The starting design was a helical minibinder of 74 residues, and it had no well-defined seat on its target, a ParB/Sulfiredoxin domain-containing protein from Acaryochloris.

Target sequence: MSIHRYDLQLTENLSISKIKIDQEIQVLSKSNDAVISEFAEAMRKGADFPPITVFYDGSEYWLADGFSRIKAKEANGDSYILAEVEFGSRHEAKLYAVVTNTNQKSN

Starting binder sequence: MKEEIKKKLKKLFEFLKKNGDENSKKVVEKLEKFDDEELISNPEAIKYLKELEKLIEDEPPIQAALKKILSYLN

The two are predicted to dock like this:
């Protein structure tokens, strides 16, 4: 087995200003201020966080996972965040977020 | 992993059919005539994948994904 799944993933350090958040997803994934503050503190201390997930629809990047992480980056004044880029629509990003929110709440 | 490459190509083709320019869509139509095994092994299919890579150079995330796939198919 010479090819690993991670070898095919597209990961980039993406400008936060390029990432859009669907209003319906933001309500469902409701961020906790305490969690955001905890993540922001950990990031300032050098903690390593997994990449967020975004869907590229040909024009925009839609946030699908990592809502607390991106808000923590914003709280720290950072301009960039490590992201896994999937190809898909705004709707597919919403579907991904619903599934992820159901399985894990502190993103 | 050959199955992972097939999945990525299928997702990329679906994306380009919805979002690609006319030239990219035409190349995808040709590529869809190959079965899944041919897409990763048939020299003509690989030639069309390389042609597609050049056509999508104005879509850097998509081009980067295809470049990565092609690097495993040589």
């Amino acid at each position: 087995m010479s090819i690993h799944r991670y070898d095919l993933q597209l990961t980039e350090n993406l400008s936060i200003s390029k990432i859009k958040i669907d209003q319906e997803i933001q309500v469902l994934s409701k961020s906790n201020d305490a969690v955001i503050s905890e993540f922001a503190e950990a990031m300032r201390k050098g903690a390593d966080f997994p990449p967020i997930t975004v869907f590229y629809d040909g024009s925009e990047y839609w946030l699908a996972d990592g809502f607390s992480r991106i808000k923590a980056k914003e709280a720290n004044g950072d301009s960039y965040i490590l992201a896994e880029v999937e190809f898909g629509s705004r709707h597919e990003a919403k579907l991904y977020a619903v599934v992820t929110n159901t399985n894990q709440k502190s993103n | 992993m050959k199955e992972e490459i097939k999945k990525k190509l299928k997702k990329l083709f679906e994306f380009l059919k919805k979002n690609g320019d006319e030239n990219s869509k035409k190349v995808v139509e040709k590529l869809e005539k190959f079965d899944d095994e041919e897409l990763i092994s048939n020299p003509e299919a690989i030639k069309y994948l390389k042609e597609l890579e050049k056509l999508i150079e104005d879509e850097p995330p998509i081009q980067a994904a295809l470049k990565k796939i092609l690097s495993y198919l040589n």

All structures and binding outcomes described here were predicted by computation, not measured. Each mutant was made from the best sequence so far, called the working design, and compared with it.

## Mutant 1: positions 4, 65 and 69

Glu4→Trp in the binder's helix 1, with Ala65→Asp and Ile69→Ser in helix 5, was predicted to be harmful. Neither sequence could be placed reliably on the target, so contacts offered no explanation. The starting design was retained.

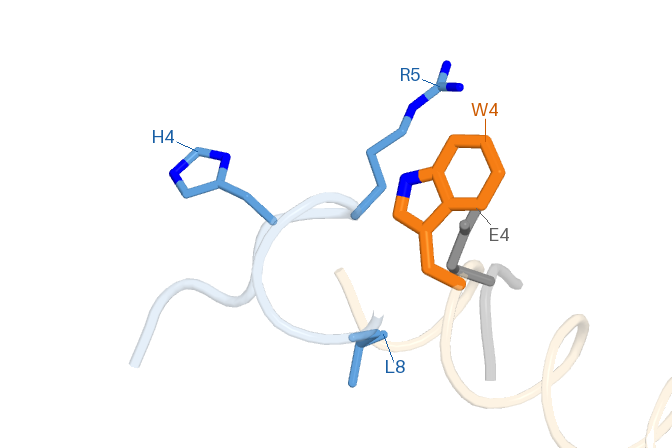
Glu4→Trp near target His4, Arg5 and Leu8, with the old side chain in gray, the new one in orange and target residues in blue. Each close-up shows one of several predicted models, with close polar atoms joined by dashes; the description keeps to bonds found in a majority of the models.

## Mutant 2: position 59

The loop mutation Glu59→Gln outperformed the starting design in silico and gave the new working design. A defined pose emerged, with Gln59 grazing target Tyr56 and Gly58. So light a contact explained little, although removing a negative charge near target Asp57 may have eased repulsion.

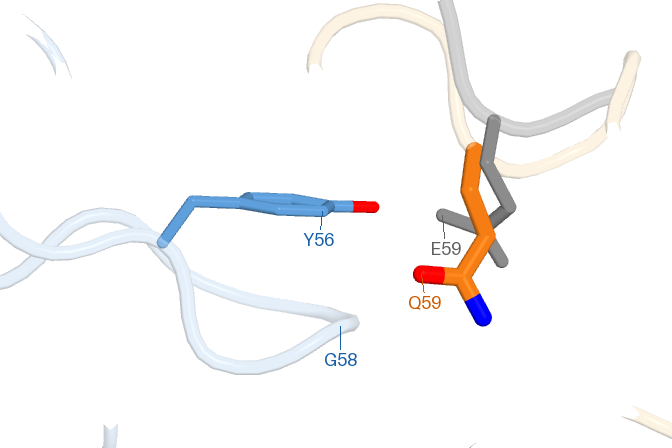
Glu59→Gln beside target Tyr56 and Gly58.

## Mutant 3: positions 1, 5 and 68

The calculation disfavored the combination of Met1→Tyr, Ile5→Leu and Lys68→Leu. All three original residues had rested against target Leu8. Met1 had also met target Tyr6, and Lys68 had hydrogen-bonded to the target backbone at Asp7 and Gln9. The mutant had no reliable pose, perhaps partly because a leucine side chain cannot donate such bonds.

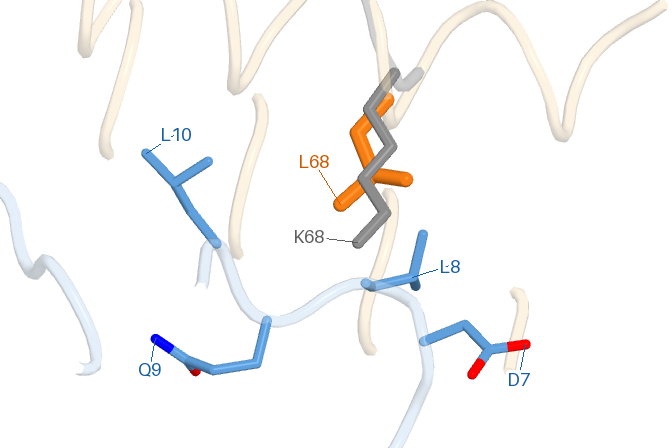
Lys68→Leu alongside target Asp7, Leu8, Gln9 and Leu10.

## Mutant 4: position 12

Leu12→Ile, in helix 1, was predicted to be neutral. Leucine had made no consistent contact, whereas isoleucine packed against target Phe87, as did binder Lys8. The added contact brought no clear advantage, and the working design stood.

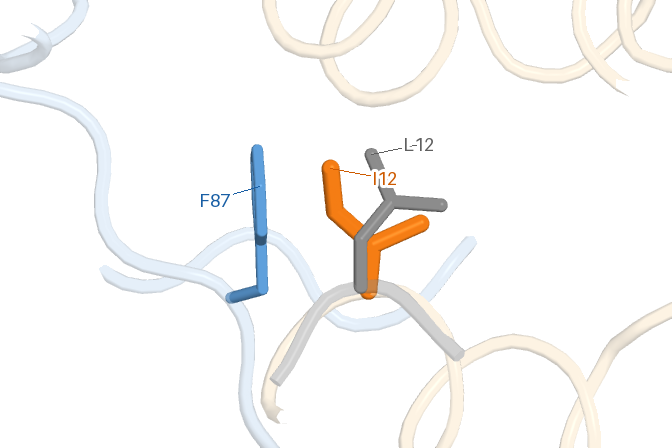
Leu12→Ile next to target Phe87.

## Mutant 5: positions 8, 68 and 72

With Lys8→Asn, Lys68→Tyr and Tyr72→Lys, predicted affinity was lower. Lys8 had only brushed target Leu8, but Tyr72 had lain along target Tyr6, Asp7 and Leu8 and, like Lys68, had hydrogen-bonded to the target backbone. Disturbing this face of helix 5 plausibly explained why the mutant could no longer be placed with confidence.

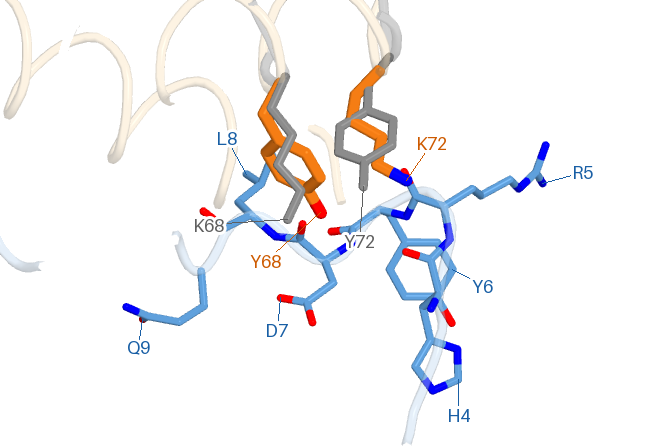
Tyr72→Lys and Lys68→Tyr, overlaid on the earlier design's pose, with target residues His4 through Gln9.

## Mutant 6: positions 8, 27 and 65

Lys8→Glu, Val27→Ala and Ala65→Lys were together predicted to be beneficial, and all were carried forward. Lys65 kept alanine's contact with target Phe87 and added a hydrogen bond to the backbone of target Leu8, a double role that suits a long hydrocarbon stem tipped with an amine. Glu8 settled against target Leu8, while position 27 stayed out of the interface.

Binder Lys11 lost its salt bridge to target Glu86, and Lys68 its bond to target Gln9. Lys65 may have outweighed these losses, but its effect was not isolated.

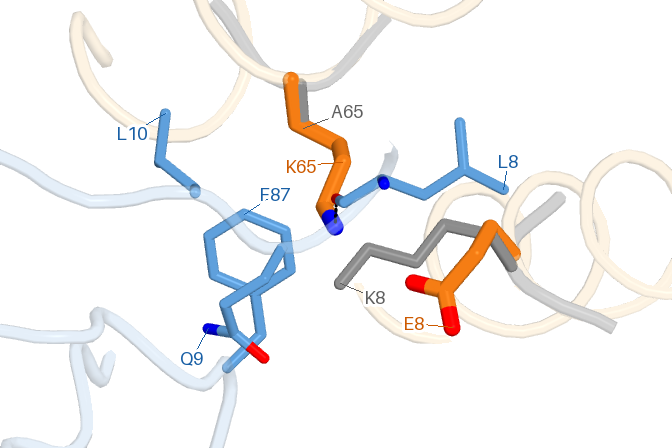
Ala65→Lys and Lys8→Glu with target Leu8, Gln9, Leu10 and Phe87.

## Mutant 7: positions 65 and 72

The pair Lys65→Ser and Tyr72→Met underperformed in silico. Ser65 still touched target Phe87, and Met72 lay against target Asp7 and Leu8, but neither kept its predecessor's hydrogen bond to the target backbone. Binder Glu8 also left target Leu8. Lys68 regained its bond to target Gln9, apparently too little compensation.

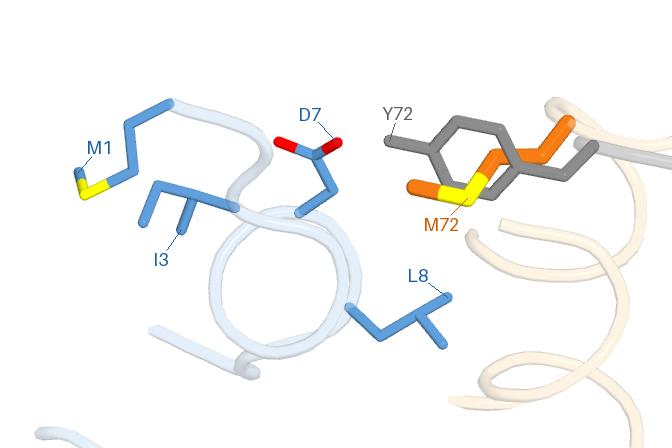
Tyr72→Met near target Met1, Ile3, Asp7 and Leu8.

## Mutant 8: position 15

Phe15→Leu, in helix 1, was predicted to be harmless, though it was not adopted. The ring had spanned target Tyr56, Asp57, Gly58 and Phe87, of which the smaller leucine reached only Asp57 and Phe87. New contacts from binder Leu12, Asn19 and Gln59 may have balanced this shortfall and further losses at Glu8 and Lys68.

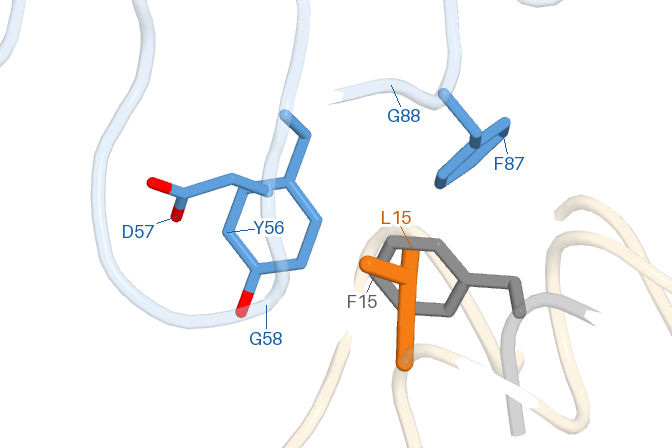
Phe15→Leu among target Tyr56, Asp57, Gly58, Phe87 and Gly88.

## Mutant 9: positions 61 and 72

Pro61→Ser with Tyr72→Ile was predicted to be strongly deleterious. Binder Pro61 had nestled against target Tyr56 and Tyr61, while Tyr72 had engaged target Asp7 and Leu8. No dependable pose survived. Proline's ring stacks well on aromatic faces, which serine cannot match, but either mutation could have loosened helix 5.

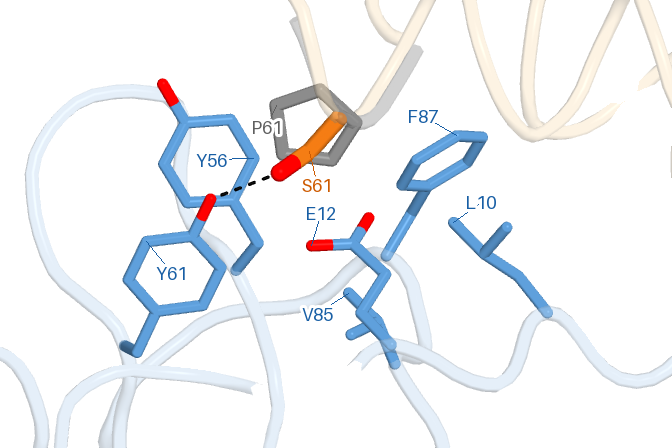
Pro61→Ser facing target Leu10, Tyr56, Tyr61, Val85 and Phe87.

## Mutant 10: positions 12, 56 and 72

Predicted affinity was higher with Leu12→Ile, Ile56→Ser and Tyr72→Phe, which all entered the working design. Ile12 reached target Phe87, and position 56 made no lasting contact in either form. Phe72 stayed on target Leu8 without tyrosine's hydrogen bond to target Asp7, suggesting that this bond was dispensable.

Binder Pro61 gained target Val85, and Ile62 left target Tyr56. Since Leu12→Ile alone had been neutral earlier, the gain probably needed another mutation or the altered background.

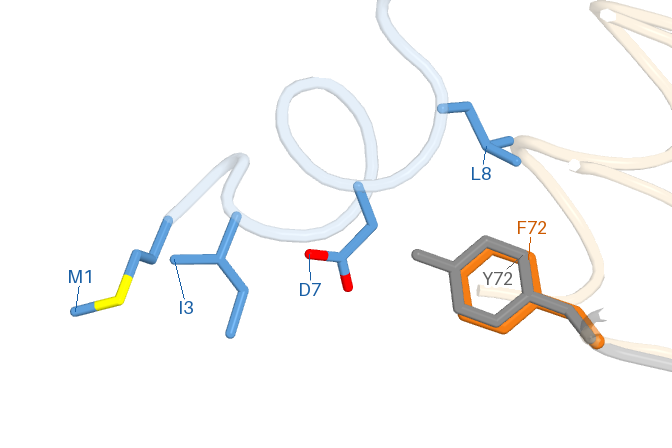
Tyr72→Phe near target Met1, Ile3, Asp7 and Leu8.

## Mutant 11: positions 4 and 69

Glu4→Thr and Ile69→Pro were heavily disfavored by the calculation. Glu4 had only skimmed target Arg5 and Leu8, and Ile69 only that same leucine, yet the mutant lost its defined pose. Proline within a helix disrupts backbone hydrogen bonding, so damage to helix 5 was the likelier cause, though it was not tested alone.

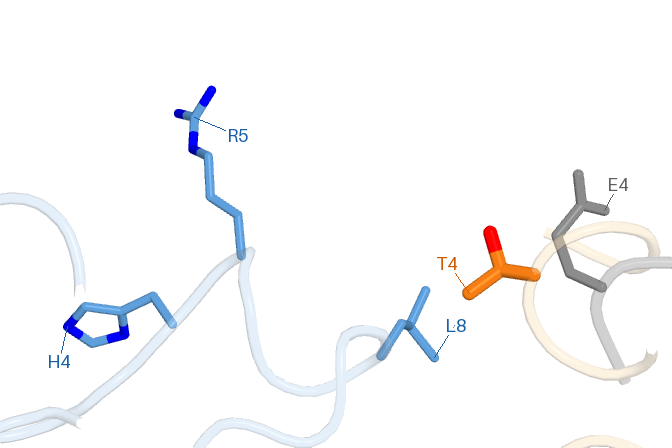
Glu4→Thr beside target His4, Arg5 and Leu8.

## Mutant 12: positions 5 and 21

Ile5→Leu with Asp21→Asn was predicted to be helpful, and both were kept. Isoleucine had scarcely reached target Leu8, whereas leucine, which branches farther from the backbone, packed against target Ile3 and Leu8. Loop position 21 stayed outside the interface, so a better hydrophobic fit was a plausible but unproven reason. Binder Gln59 gained a hydrogen bond to the backbone of target Gly58, while Ile12 left target Phe87 and Lys68 lost its bond to target Asp7.

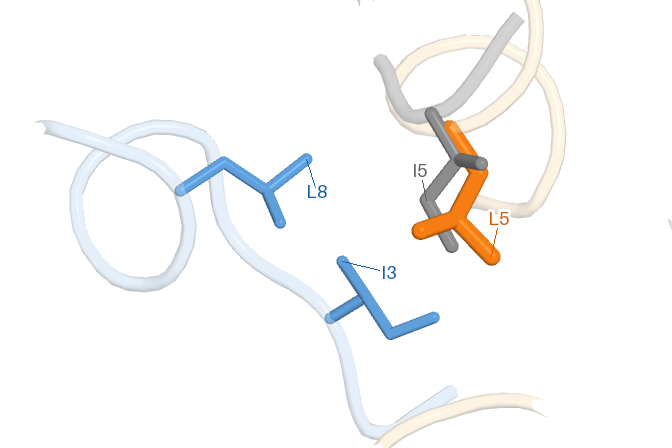
Ile5→Leu with target Ile3 and Leu8.

## Mutant 13: position 16

Leu16→Ile outperformed the working design in silico and was carried forward. Neither side chain touched the target consistently, so the effect was presumably indirect, perhaps through the seating of helix 1. Binder Ile12 returned to target Phe87, Asn19 met target Asp57 and Lys68 packed against target Gln9, while Ile62 withdrew from target Phe87.

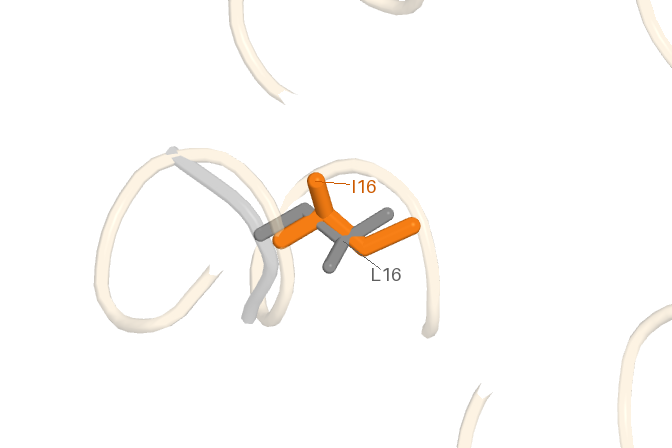
Leu16→Ile, with no target residue near enough to be drawn.

## Mutant 14: positions 4, 5 and 12

Glu4→Lys, Leu5→Glu and Ile12→Ala together lowered predicted affinity. Lys4 traded target Arg5 for Tyr6 while keeping Leu8. Glu5 lost target Ile3 and merely grazed Tyr6 and Leu8, and Ala12 hardly reached target Phe87. Placing a carboxylate by a hydrophobic patch may have been costly, and renewed hydrogen bonds from binder Lys68 to the target backbone did not rescue the mutant.

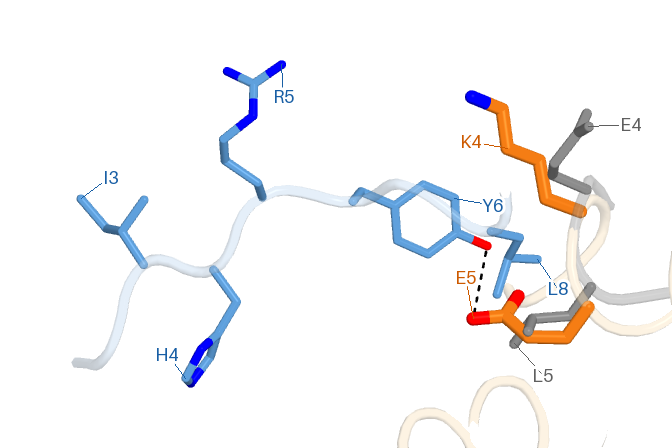
Glu4→Lys and Leu5→Glu along target Ile3, His4, Arg5, Tyr6 and Leu8.

## Mutant 15: positions 4, 12 and 72

The set Glu4→Tyr, Ile12→Ala and Phe72→His was predicted to be neutral and was left behind. Tyr4 kept glutamate's contacts with target Arg5 and Leu8, added His4 and hydrogen-bonded to the Arg5 backbone. Ala12 had only a faint hold on target Phe87, and His72 brushed target Asp7 and Leu8 where phenylalanine had covered Ile3 and Leu8. Gains and losses may have cancelled.

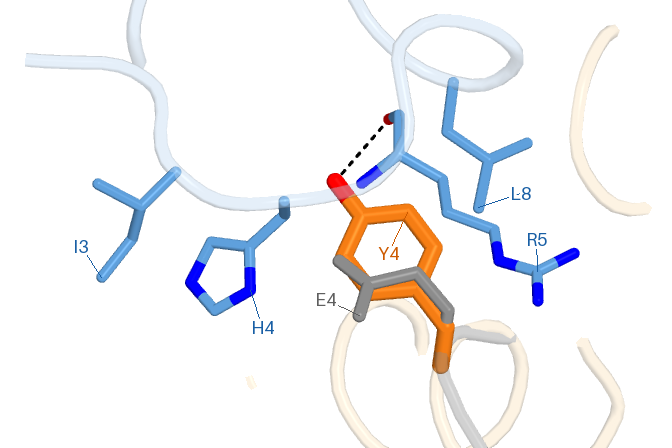
Glu4→Tyr beside target Ile3, His4, Arg5 and Leu8.

## Mutant 16: positions 1, 12 and 64

Met1→Lys, Ile12→Thr and Ala64→Leu left predicted affinity about level, and the working design unchanged. Lys1, like methionine, only skimmed the target's first residues. Threonine, branched like isoleucine, preserved the contact with target Phe87. Leu64 stayed on target Leu10 and extended to Glu12, with no evident net gain.

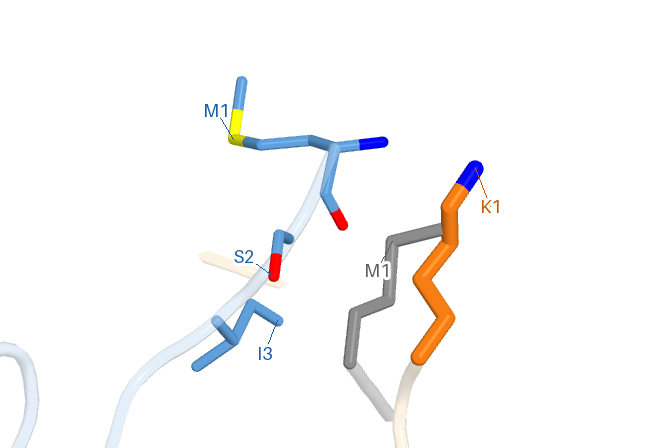
Met1→Lys near target Met1, Ser2 and Ile3.

## Mutant 17: position 8

Glu8→Asn was neither favored nor disfavored by the calculation, and glutamate was retained. Both side chains lay against target Leu8, which suggested that this position did not need a negative charge.

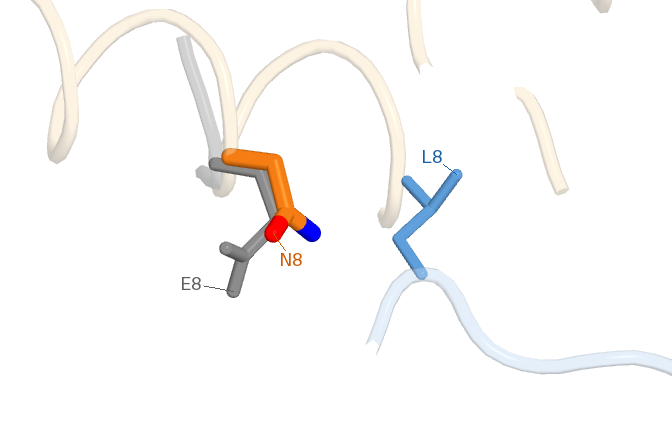
Glu8→Asn next to target Leu8.

## Mutant 18: position 61

Pro61→Tyr underperformed in silico by a wide margin. Tyrosine kept proline's contacts with target Tyr56, Tyr61 and Phe87, added Leu10, Glu12 and Val85, and hydrogen-bonded to target Glu12 and Tyr61. However, binder Gln59 lost its hold on target Tyr56 and Gly58, and Glu8 came close to the like-charged target Glu86, even as Lys11 regained its salt bridge there. The bulky ring may have shifted the binder out of a seat that compact proline allowed.

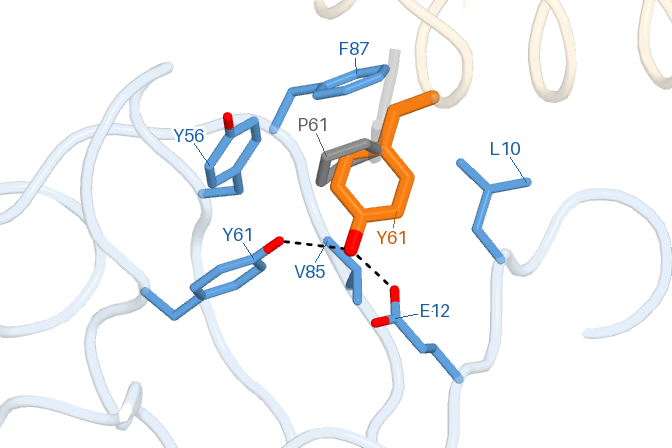
Pro61→Tyr among target Leu10, Glu12, Tyr56, Tyr61, Val85 and Phe87.

## The resulting interface

The best design overall was mutant 13, which far outperformed the start in silico and had a confidently predicted interface. It carried Ile5→Leu, Lys8→Glu, Leu12→Ile, Leu16→Ile, Asp21→Asn, Val27→Ala, Ile56→Ser, Glu59→Gln, Ala65→Lys and Tyr72→Phe.

Final binder sequence: MKEELKKELKKIFEFIKKNGNENSKKAVEKLEKFDDEELISNPEAIKYLKELEKLSEDQPPIQAKLKKILSFLN

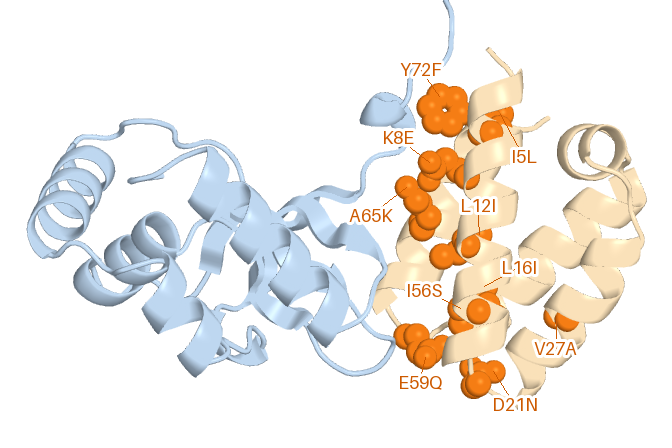
The whole final complex, with the target in pale blue, the binder in pale orange and side chains that differ from the start as orange spheres.

The predictions favored a binder whose helices 1 and 5 covered two largely hydrophobic patches. At target Ile3 and Leu8, they favored leucine at binder position 5 and an aromatic ring at 72, flanked by Glu4, Glu8 and Lys68. At the aromatic cluster of target Tyr56, Tyr61 and Phe87, they favored compact proline at binder position 61 and phenylalanine or leucine at 15, with a more tolerant position 12 alongside. Neutral amides at binder positions 19 and 59 suited the target's Asp57–Gly58 loop. Between the patches, alanine at 64 sufficed against target Leu10, and lysine at 65 supplied both packing and a hydrogen bond to the target backbone.

The calculations argued against tyrosine at binder position 61 and glutamate at 59. Less certainly, because the mutations came in groups, they also argued against a carboxylate at 5, a nonaromatic residue at 72, replacement of Lys65 or Lys68, and proline in the middle of helix 5. They favored a close fit across both patches over extra contacts at any one position.